Biochemist: The target is ribosome-binding factor A from Bacteroidota: MSETIVQKKLAKLVQQELSNLISVEHAYTPGALLTIHLVRVTADLSLAKVYITVLPDGKLEAAVQALNDNAWAVRYSLAQRIRNKVRKIPELRFYADDSFIEADRINQLIDGLDIPPPSPEDDDADPV

The starting binder is an antibody Fv: VH: QVQLQESGPGLVKPSQTLSLTCTVSGGSISSRDYDWSWIRQPPGKGLEWIGVINFFDLTQYSPSLKSRVSISWDTSKNQFSLKLSSVTPADTAVYYCARATFEDGYFYFDYWGQGTMVTVSS VL: QSALTQPPSVSGTPGQSVTISCAGANNNIGFALYVSWYQQLPGTAPKLMIYKVSTRPSGIPDRFSGSKSGNTASLTISGLQAEDEADYYCASFYPDSLMVFGTGTKLTVL

A model of the two together, with the target as the first chain:
Amino acid sequence: MSETIVQKKLAKLVQQELSNLISVEHAYTPGALLTIHLVRVTADLSLAKVYITVLPDGKLEAAVQALNDNAWAVRYSLAQRIRNKVRKIPELRFYADDSFIEADRINQLIDGLDIPPPSPEDDDADPV
Amino acid sequence: QVQLQESGPGLVKPSQTLSLTCTVSGGSISSRDYDWSWIRQPPGKGLEWIGVINFFDLTQYSPSLKSRVSISWDTSKNQFSLKLSSVTPADTAVYYCARATFEDGYFYFDYWGQGTMVTVSS
Amino acid sequence: QSALTQPPSVSGTPGQSVTISCAGANNNIGFALYVSWYQQLPGTAPKLMIYKVSTRPSGIPDRFSGSKSGNTASLTISGLQAEDEADYYCASFYPDSLMVFGTGTKLTVL
């Protein structure tokens, strides 16, 4: 499913500003280095899904929980940083990013099991 | 030169809704640069943050008051308001409105109203 | 609940330096380490003295300074003057409260 230009622009803006905000405010990741790997924004621009990694990775689940427990405060701070660039602020939801591990696991399964790739999904095109 | 002034009844009966208004002059309440906050101080006690509203109509409230409080604004009158429902004598306090400035990831309250005393009593 | 603890009172004589502490209850609350300080003279609204830990707004004398070490912020008043007698509050963010004021400190100038 492809994102619109508006979704991609907002996702990039959110990723850049959250990265700066979270690196300054270490409250959510004490003793860990947090990285935002990817942001995906829903078609109606109401929700930003934020995929993170941390080092050491043993703290990843706690960091995701802490960010989601404090999503209001993070969203408020994000709004203050981008107030002149957007008409509204998406809600935030944080996820563990295990995409490299999952992609590598799927590749190993495909090599061993010959699983056909799924069809392109049914279209639920997102207006912009 | 921004000035804030609280107004509203000084006496409210228990179980009623406390309703206060802050009138802003010398600046626009709808500025993207500032947020607007209510803070209270019971007699002889410390400051207690109540909540805030920003340009995007986002609100946040102190957890201890969240179930009873709402903050709203009326940009045509350059005012923002506090409603606190189901009051008890414990809500007796001086109520302040304040401008909240967000700078480099930090909040601070750089302009305050004079405060208005609200007594909750039968 | 208060998560920013201040001493209930401090005192000093004119010309001395005094320090008022503001301690977070939890070492892991990073953005609670960004504090502002407010002076409240009797019968008046609070006045912003320090923001962003150590920055003075225009018009605040440089004898007021702020600092932070670990989970504790400090307001230091050097060259203490009689007019500094007031209540002092720190304020900061906490994860589920947004803004929290400290417990307050009464400064007495002897």

How does it sit?

Structural biologist: Every structure and binding effect here is a computational prediction, not a measurement. Numbering is sequential along each chain; H: and L: mark the antibody's heavy and light chains, and target residues have no prefix.

The heavy chain dominates, lying against one helix and the loop after it. In CDR-H1, H:Arg32 hydrogen-bonds to Arg83, while H:Asp35 forms a salt bridge with Arg83 and hydrogen bonds with Tyr76 and Gln80. In CDR-H2, H:Phe56 nestles among Ala79, Arg83 and loop residues Val86 to Ile89. The light chain touches Asn70 and Trp72.

Biochemist: Is H:Phe56Tyr + L:Tyr34Phe predicted to improve on that design?

Structural biologist: No, it is a step backward, with no reliable pose. L:Tyr34, in CDR-L1, has no steady contact to lose, so the added hydroxyl at H:56 may be unwelcome, but the substitutions aren't separated.

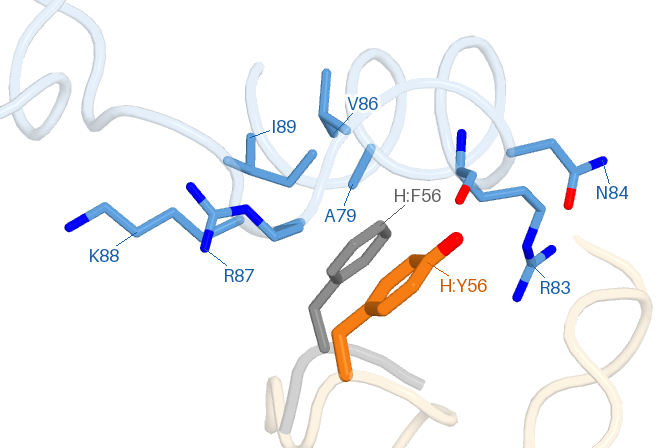
H:Phe56Tyr laid onto the earlier pose near Ala79, Arg83 and Ile89, with the old side chain gray, the new one orange and target residues blue. The close-ups each come from a single predicted structure, whose polar contacts are dashed; the text counts only contacts that most of the models share.

Biochemist: Does H:Phe102Pro + H:Gly105Tyr + L:Asp96Pro strengthen the hold?

Structural biologist: Yes, predicted binding strengthens, and this becomes the parent sequence, the best so far and the basis for further substitutions. In CDR-H3, H:Gly105 only grazes Glu25, whereas tyrosine lies against Asn20, Leu21, Val24, Ser77 and Arg81 and hydrogen-bonds to Leu21's backbone. H:102 keeps Gln80 and trades Ser77 for Arg83; L:96, in CDR-L3, goes from brushing Asn70 to brushing Trp72. Nearby, H:Asp104 gains a salt bridge with Arg81, and H:Tyr106 bonds to Glu25 and Gln80. Spanning two helices plausibly helps, though no single substitution can claim the credit.

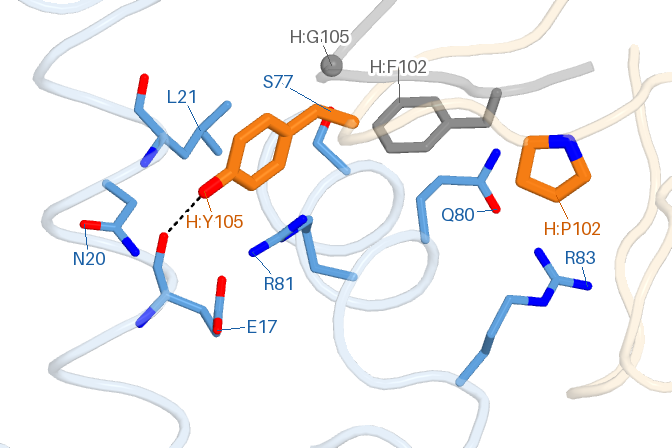
H:Gly105Tyr and H:Phe102Pro with Asn20, Leu21, Ser77, Gln80, Arg81 and Arg83.

Biochemist: Frankly, is H:Arg32Asn + H:Asp35Glu bad news for binding?

Structural biologist: Yes, predicted binding suffers badly, and no dependable pose emerges. In the parent sequence, H:Arg32 bonds to the backbones of Arg83 and Val86, and H:Asp35 pairs with Arg83. Asparagine is shorter than arginine and glutamate longer than aspartate, so either could misalign that network.

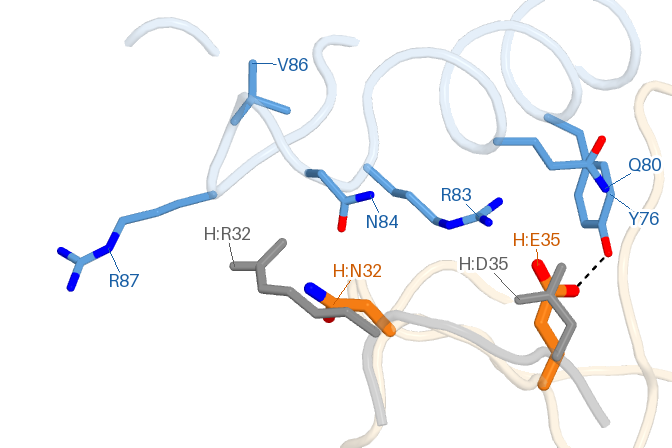
H:Arg32Asn + H:Asp35Glu with Tyr76, Gln80, Arg83 and Val86.

Biochemist: Can H:Phe56Val out-bind the parent sequence?

Structural biologist: No, it falls far short in the prediction and cannot be placed with confidence. This round isolates H:56, and suggests that a small branched side chain cannot fill the ring's space between Ala79, Arg83 and Ile89.

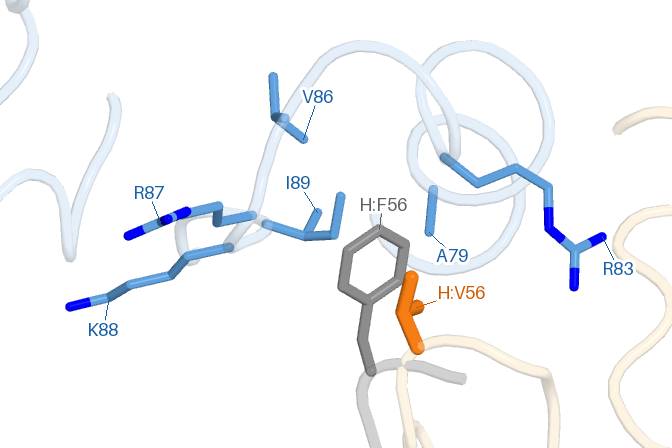
H:Phe56Val with Ala79, Arg83 and Val86 to Ile89.

Biochemist: Is H:Leu58Asp predicted to be an improvement?

Structural biologist: No, it is roughly equal, so leucine stays. This CDR-H2 position exchanges packing against Arg75 and Ile89 for a salt bridge with Arg75, and the two apparently cancel.

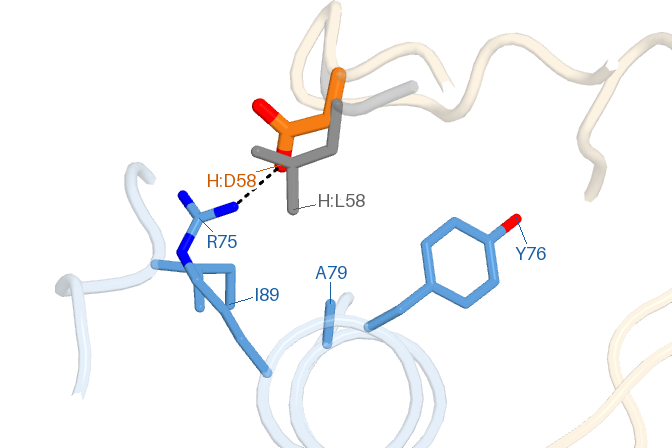
H:Leu58Asp with Arg75, Tyr76, Ala79 and Ile89.

Biochemist: Does L:Phe93Tyr tighten the grip?

Structural biologist: No, modelled binding stays about level, and the substitution isn't kept. This CDR-L3 ring still touches Glu25, and its packing against Tyr28 becomes a hydrogen bond. H:Gln60 gains Ala73 while H:Phe107 loses Tyr76, which looks like an even trade.

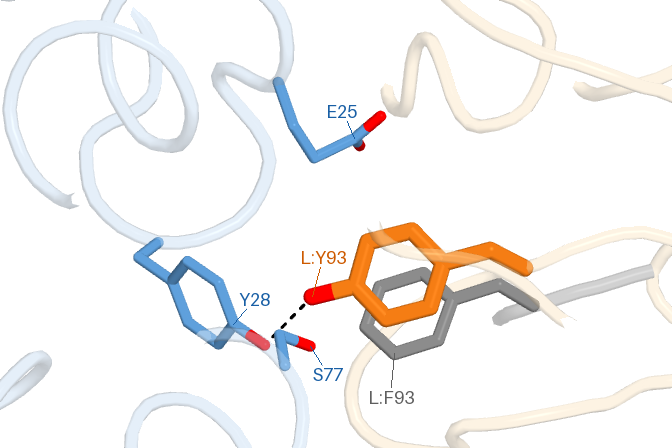
L:Phe93Tyr with Glu25, Tyr28 and Ser77.

Biochemist: Is H:Pro102Asp + L:Phe93Tyr bad news?

Structural biologist: Yes, computed binding drops steeply, leaving no trustworthy pose. Since L:Phe93Tyr alone is neutral, suspicion falls on H:Pro102Asp. Proline rests against Gln80 and Arg83 and may hold CDR-H3 in shape, which aspartate would do poorly despite the positive charge nearby.

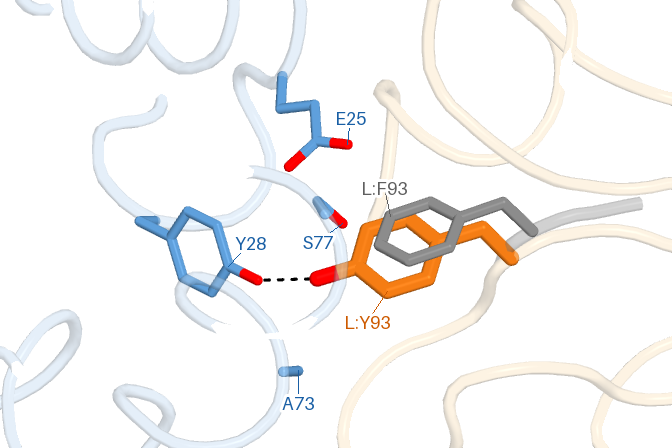
L:Phe93Tyr with Glu25, Tyr28, Ala73 and Ser77.

Biochemist: Can H:Phe56Trp + H:Pro102Asp beat the parent sequence?

Structural biologist: No, it is predicted to fall far short, again without a settled pose. Tryptophan may crowd phenylalanine's site beside Ala79 and Ile89, but the aspartate could account for the whole loss.

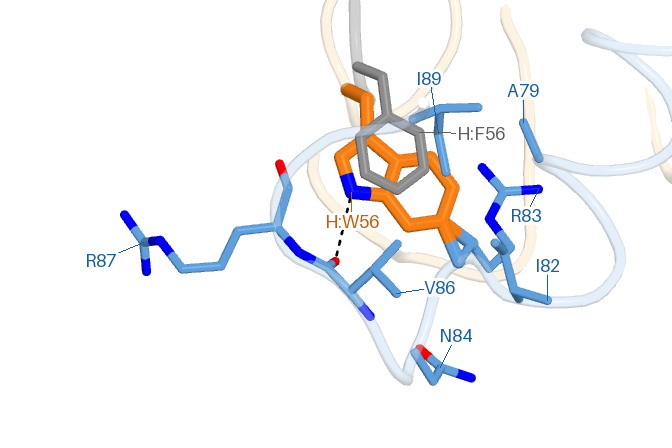
H:Phe56Trp with Ala79, Ile82, Arg83, Val86 and Ile89.

Biochemist: Is L:Phe31Trp + L:Ser97Pro expected to be an improvement?

Structural biologist: Yes, it is, and both are carried forward. Neither old residue has a steady contact. Now L:Trp31, in CDR-L1, meets His26 and Ala27, and L:Pro97, in CDR-L3, meets Ala73 and Tyr76. The heavy chain adjusts: H:Leu58 and H:Thr59 engage Trp72, H:Gln60 moves to Ala73, H:Asp35 loses Gln80 and H:Phe107 loses Tyr76. A larger ring and a stiffer loop may both help the light chain contribute.

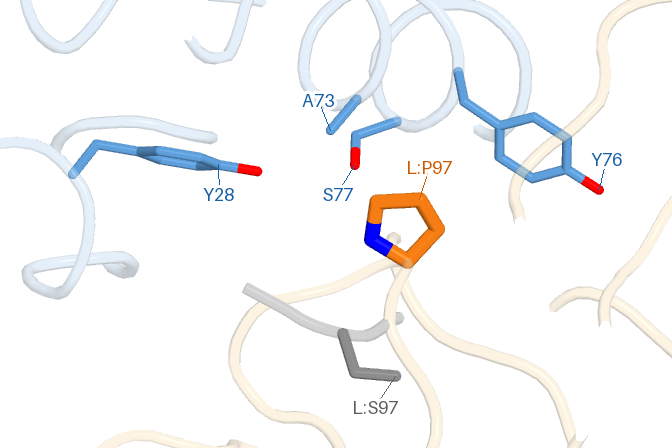
L:Ser97Pro with Tyr28, Ala73, Tyr76 and Ser77, the old binder laid onto the new pose.

Biochemist: Does H:Leu58Phe + H:Pro102Val strengthen binding?

Structural biologist: No, predicted binding gets much weaker. H:58 keeps Arg75, Tyr76 and Ile89 and swaps Trp72 for Ala79. Valine at H:102 keeps Gln80 but loses Arg83, and H:Tyr106's backbone bond to Gln80 disappears. That fits a shaping role for proline, although the phenylalanine may share the blame.

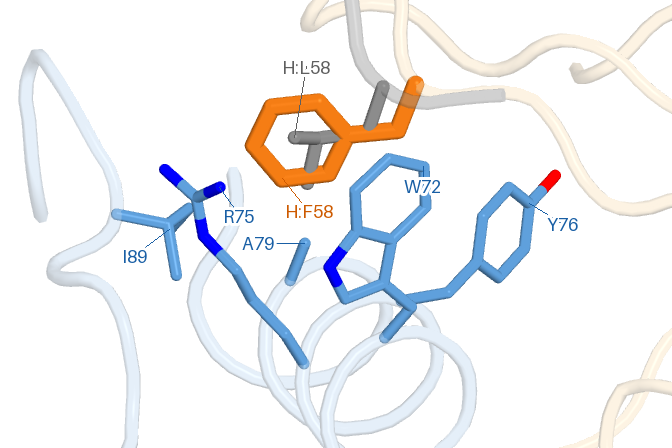
H:Leu58Phe with Trp72, Arg75, Tyr76, Ala79 and Ile89.

Biochemist: Plainly, does H:Tyr106Pro hurt?

Structural biologist: Yes, modelled binding suffers greatly. Tyrosine's backbone hydrogen-bonds to Gln80, while proline makes no lasting contact. Its neighbours let go too: H:Pro102 of Gln80, H:Asp104 of Arg81, and H:Tyr105 of Glu17's backbone. Proline lacks an amide hydrogen and restricts the backbone, so it probably distorts CDR-H3 here.

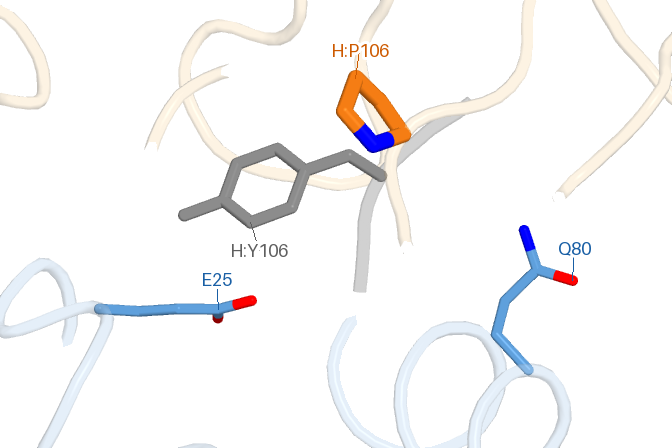
H:Tyr106Pro with Glu25 and Gln80.

Biochemist: Can H:Arg32Glu + H:Tyr105Phe out-bind the parent sequence?

Structural biologist: No, its predicted binding is far weaker. Glutamate stays against Arg83 but loses arginine's bonds to the Arg83 and Val86 backbones. Phenylalanine, lacking the hydroxyl, loses the bonds to the Glu17 and Leu21 backbones and shifts from Val24 and Arg81 toward Glu25 and Tyr28. Both remove hydrogen-bond donors, and either could be costly.

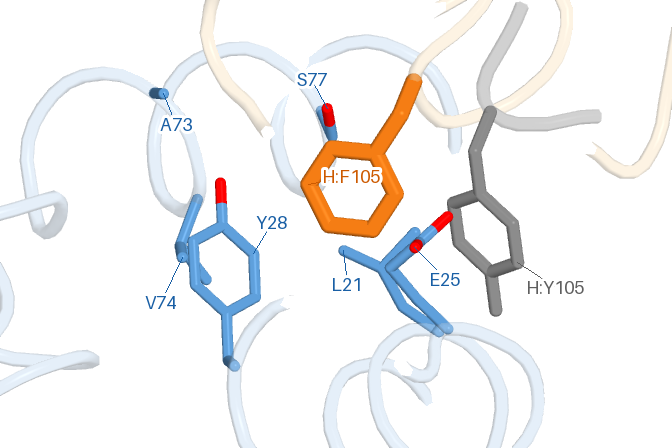
H:Tyr105Phe with Leu21, Glu25, Tyr28 and Ser77, the old binder laid onto the new pose.

Biochemist: Is H:Leu58Met predicted to improve on the parent sequence?

Structural biologist: Yes, and it becomes the new parent sequence. Methionine keeps Arg75, Tyr76 and Ile89, exchanging Trp72 for Ala79. Elsewhere H:Tyr105 gains a bond to Glu17 and H:Phe56 loses Val86. A flexible, unbranched chain may fit better, but phenylalanine reaches the same residues, so these contacts alone don't explain the gain.

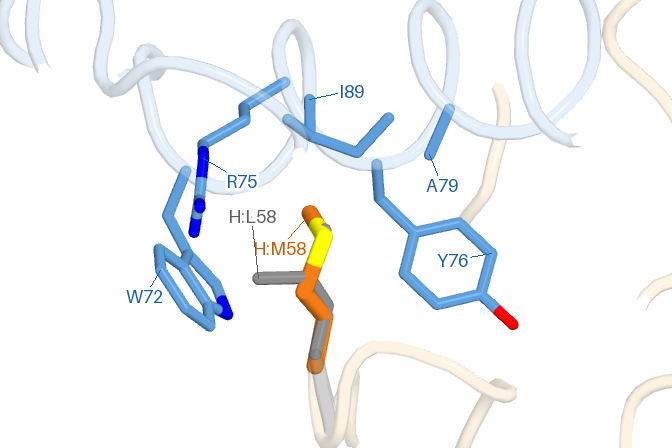
H:Leu58Met with Trp72, Arg75, Tyr76, Ala79 and Ile89.

Biochemist: Does L:Pro95Glu strengthen the hold?

Structural biologist: No, computed binding weakens. This CDR-L3 proline sits against Ala27 and Tyr28. Glutamate hydrogen-bonds to Tyr28 instead, and L:Pro96 loses its backbone bond to that residue. The new bond apparently doesn't repay the lost packing and rigidity.

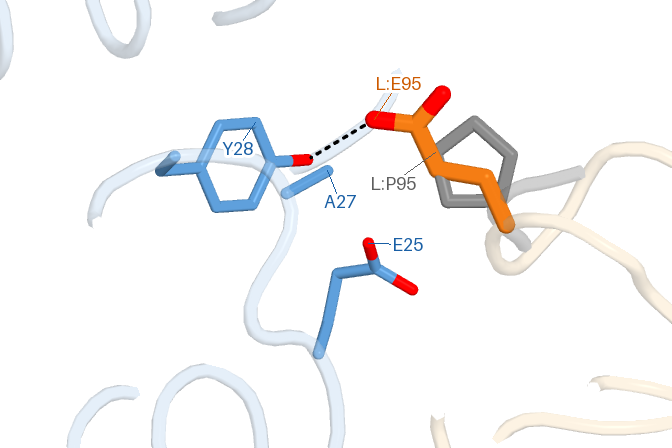
L:Pro95Glu with Glu25, Ala27 and Tyr28.

Biochemist: Is H:Phe56Val + H:Tyr105His bad news?

Structural biologist: Yes, predicted binding falls sharply. Valine merely skims Arg87 and Ile89, where phenylalanine covers Ala79, Arg83, Lys88 and Ile89. Histidine bonds to Glu25 in place of Glu17 and Leu21, and H:Asp104's salt bridge goes. Valine is already very damaging alone, so histidine's share is unclear.

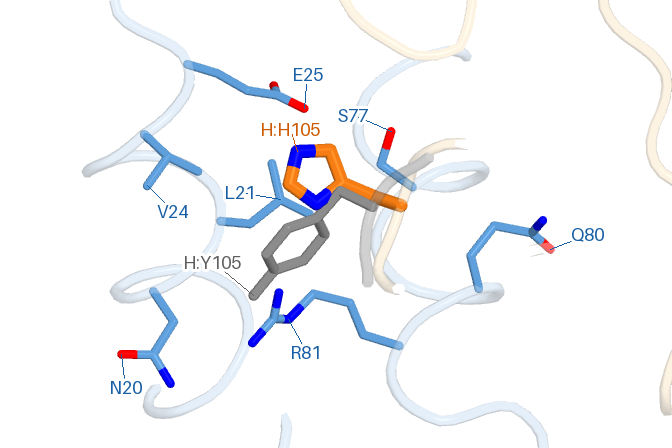
H:Tyr105His with Asn20, Leu21, Glu25, Ser77 and Arg81.

Biochemist: Can H:Phe56Leu + H:Tyr106Asn + L:Pro96Ile out-bind the parent sequence?

Structural biologist: No, it falls short in the prediction. Of phenylalanine's partners, leucine retains only Ile89, which H:Met58 loses. Asparagine preserves the backbone bond to Gln80 but gives up Glu25. Isoleucine adds Leu21 and moves a backbone bond from Ser77 to Glu25. New contacts from H:Tyr34 and H:Phe55 to Arg83 apparently don't compensate, though the individual effects can't be untangled.

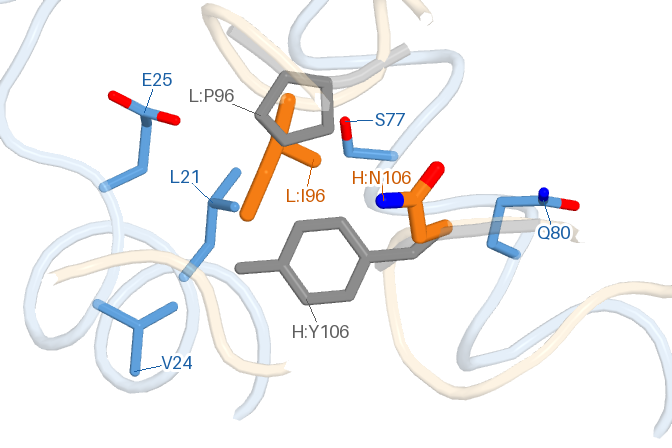
L:Pro96Ile and H:Tyr106Asn with Leu21, Val24, Glu25, Ser77 and Gln80.

Biochemist: Which design comes out best overall?

Structural biologist: The one carrying H:Leu58Met + H:Phe102Pro + H:Gly105Tyr + L:Phe31Trp + L:Asp96Pro + L:Ser97Pro. It is predicted to bind far better than the start, with moderate confidence in its interface.

Its sequence is: VH: QVQLQESGPGLVKPSQTLSLTCTVSGGSISSRDYDWSWIRQPPGKGLEWIGVINFFDMTQYSPSLKSRVSISWDTSKNQFSLKLSSVTPADTAVYYCARATPEDYYFYFDYWGQGTMVTVSS VL: QSALTQPPSVSGTPGQSVTISCAGANNNIGWALYVSWYQQLPGTAPKLMIYKVSTRPSGIPDRFSGSKSGNTASLTISGLQAEDEADYYCASFYPPPLMVFGTGTKLTVL

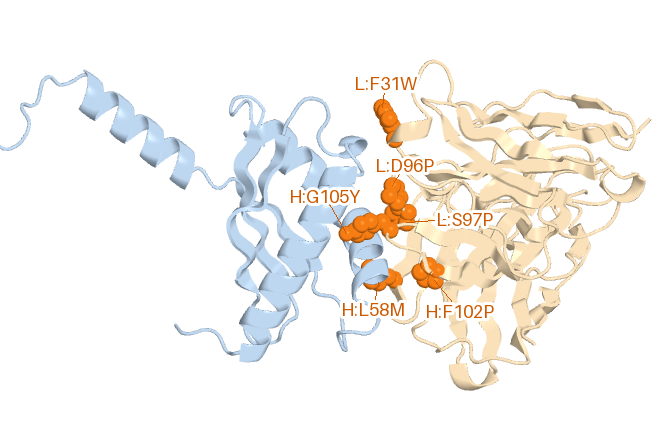
The whole final complex, with the target pale blue, the binder pale orange and side chains that differ from the start as orange spheres.

Biochemist: So what does this target want from a binder?

Structural biologist: The predictions favor holding the helix around Tyr76 and Gln80 and the loop from Arg83, while reaching across to Glu17, Leu21, Glu25 and Tyr28. Around Arg83, they favor a long hydrogen-bond donor, H:Arg32, and a short acid, H:Asp35. Beside Ala79 and Ile89, they favor phenylalanine at H:56 and flexible, hydrophobic methionine at H:58, the more tolerant position.

In CDR-H3, the preferred set is H:Pro102 against Gln80, H:Asp104 paired with Arg81, H:Tyr105 bridging the helices with ring and hydroxyl, and H:Tyr106 bonding to Glu25 and Gln80. Prolines at L:95 to L:97 add packing and probably rigidity; L:Trp31 arrives with one of them, but isn't among the final contacts.

The clearest things to avoid are valine at H:56 and proline at H:106. Combined substitutions also argue against replacing H:Pro102 or removing the donors at H:32 and H:105. Finally, trading packing for a polar contact brings no predicted gain at H:58, L:93 or L:95.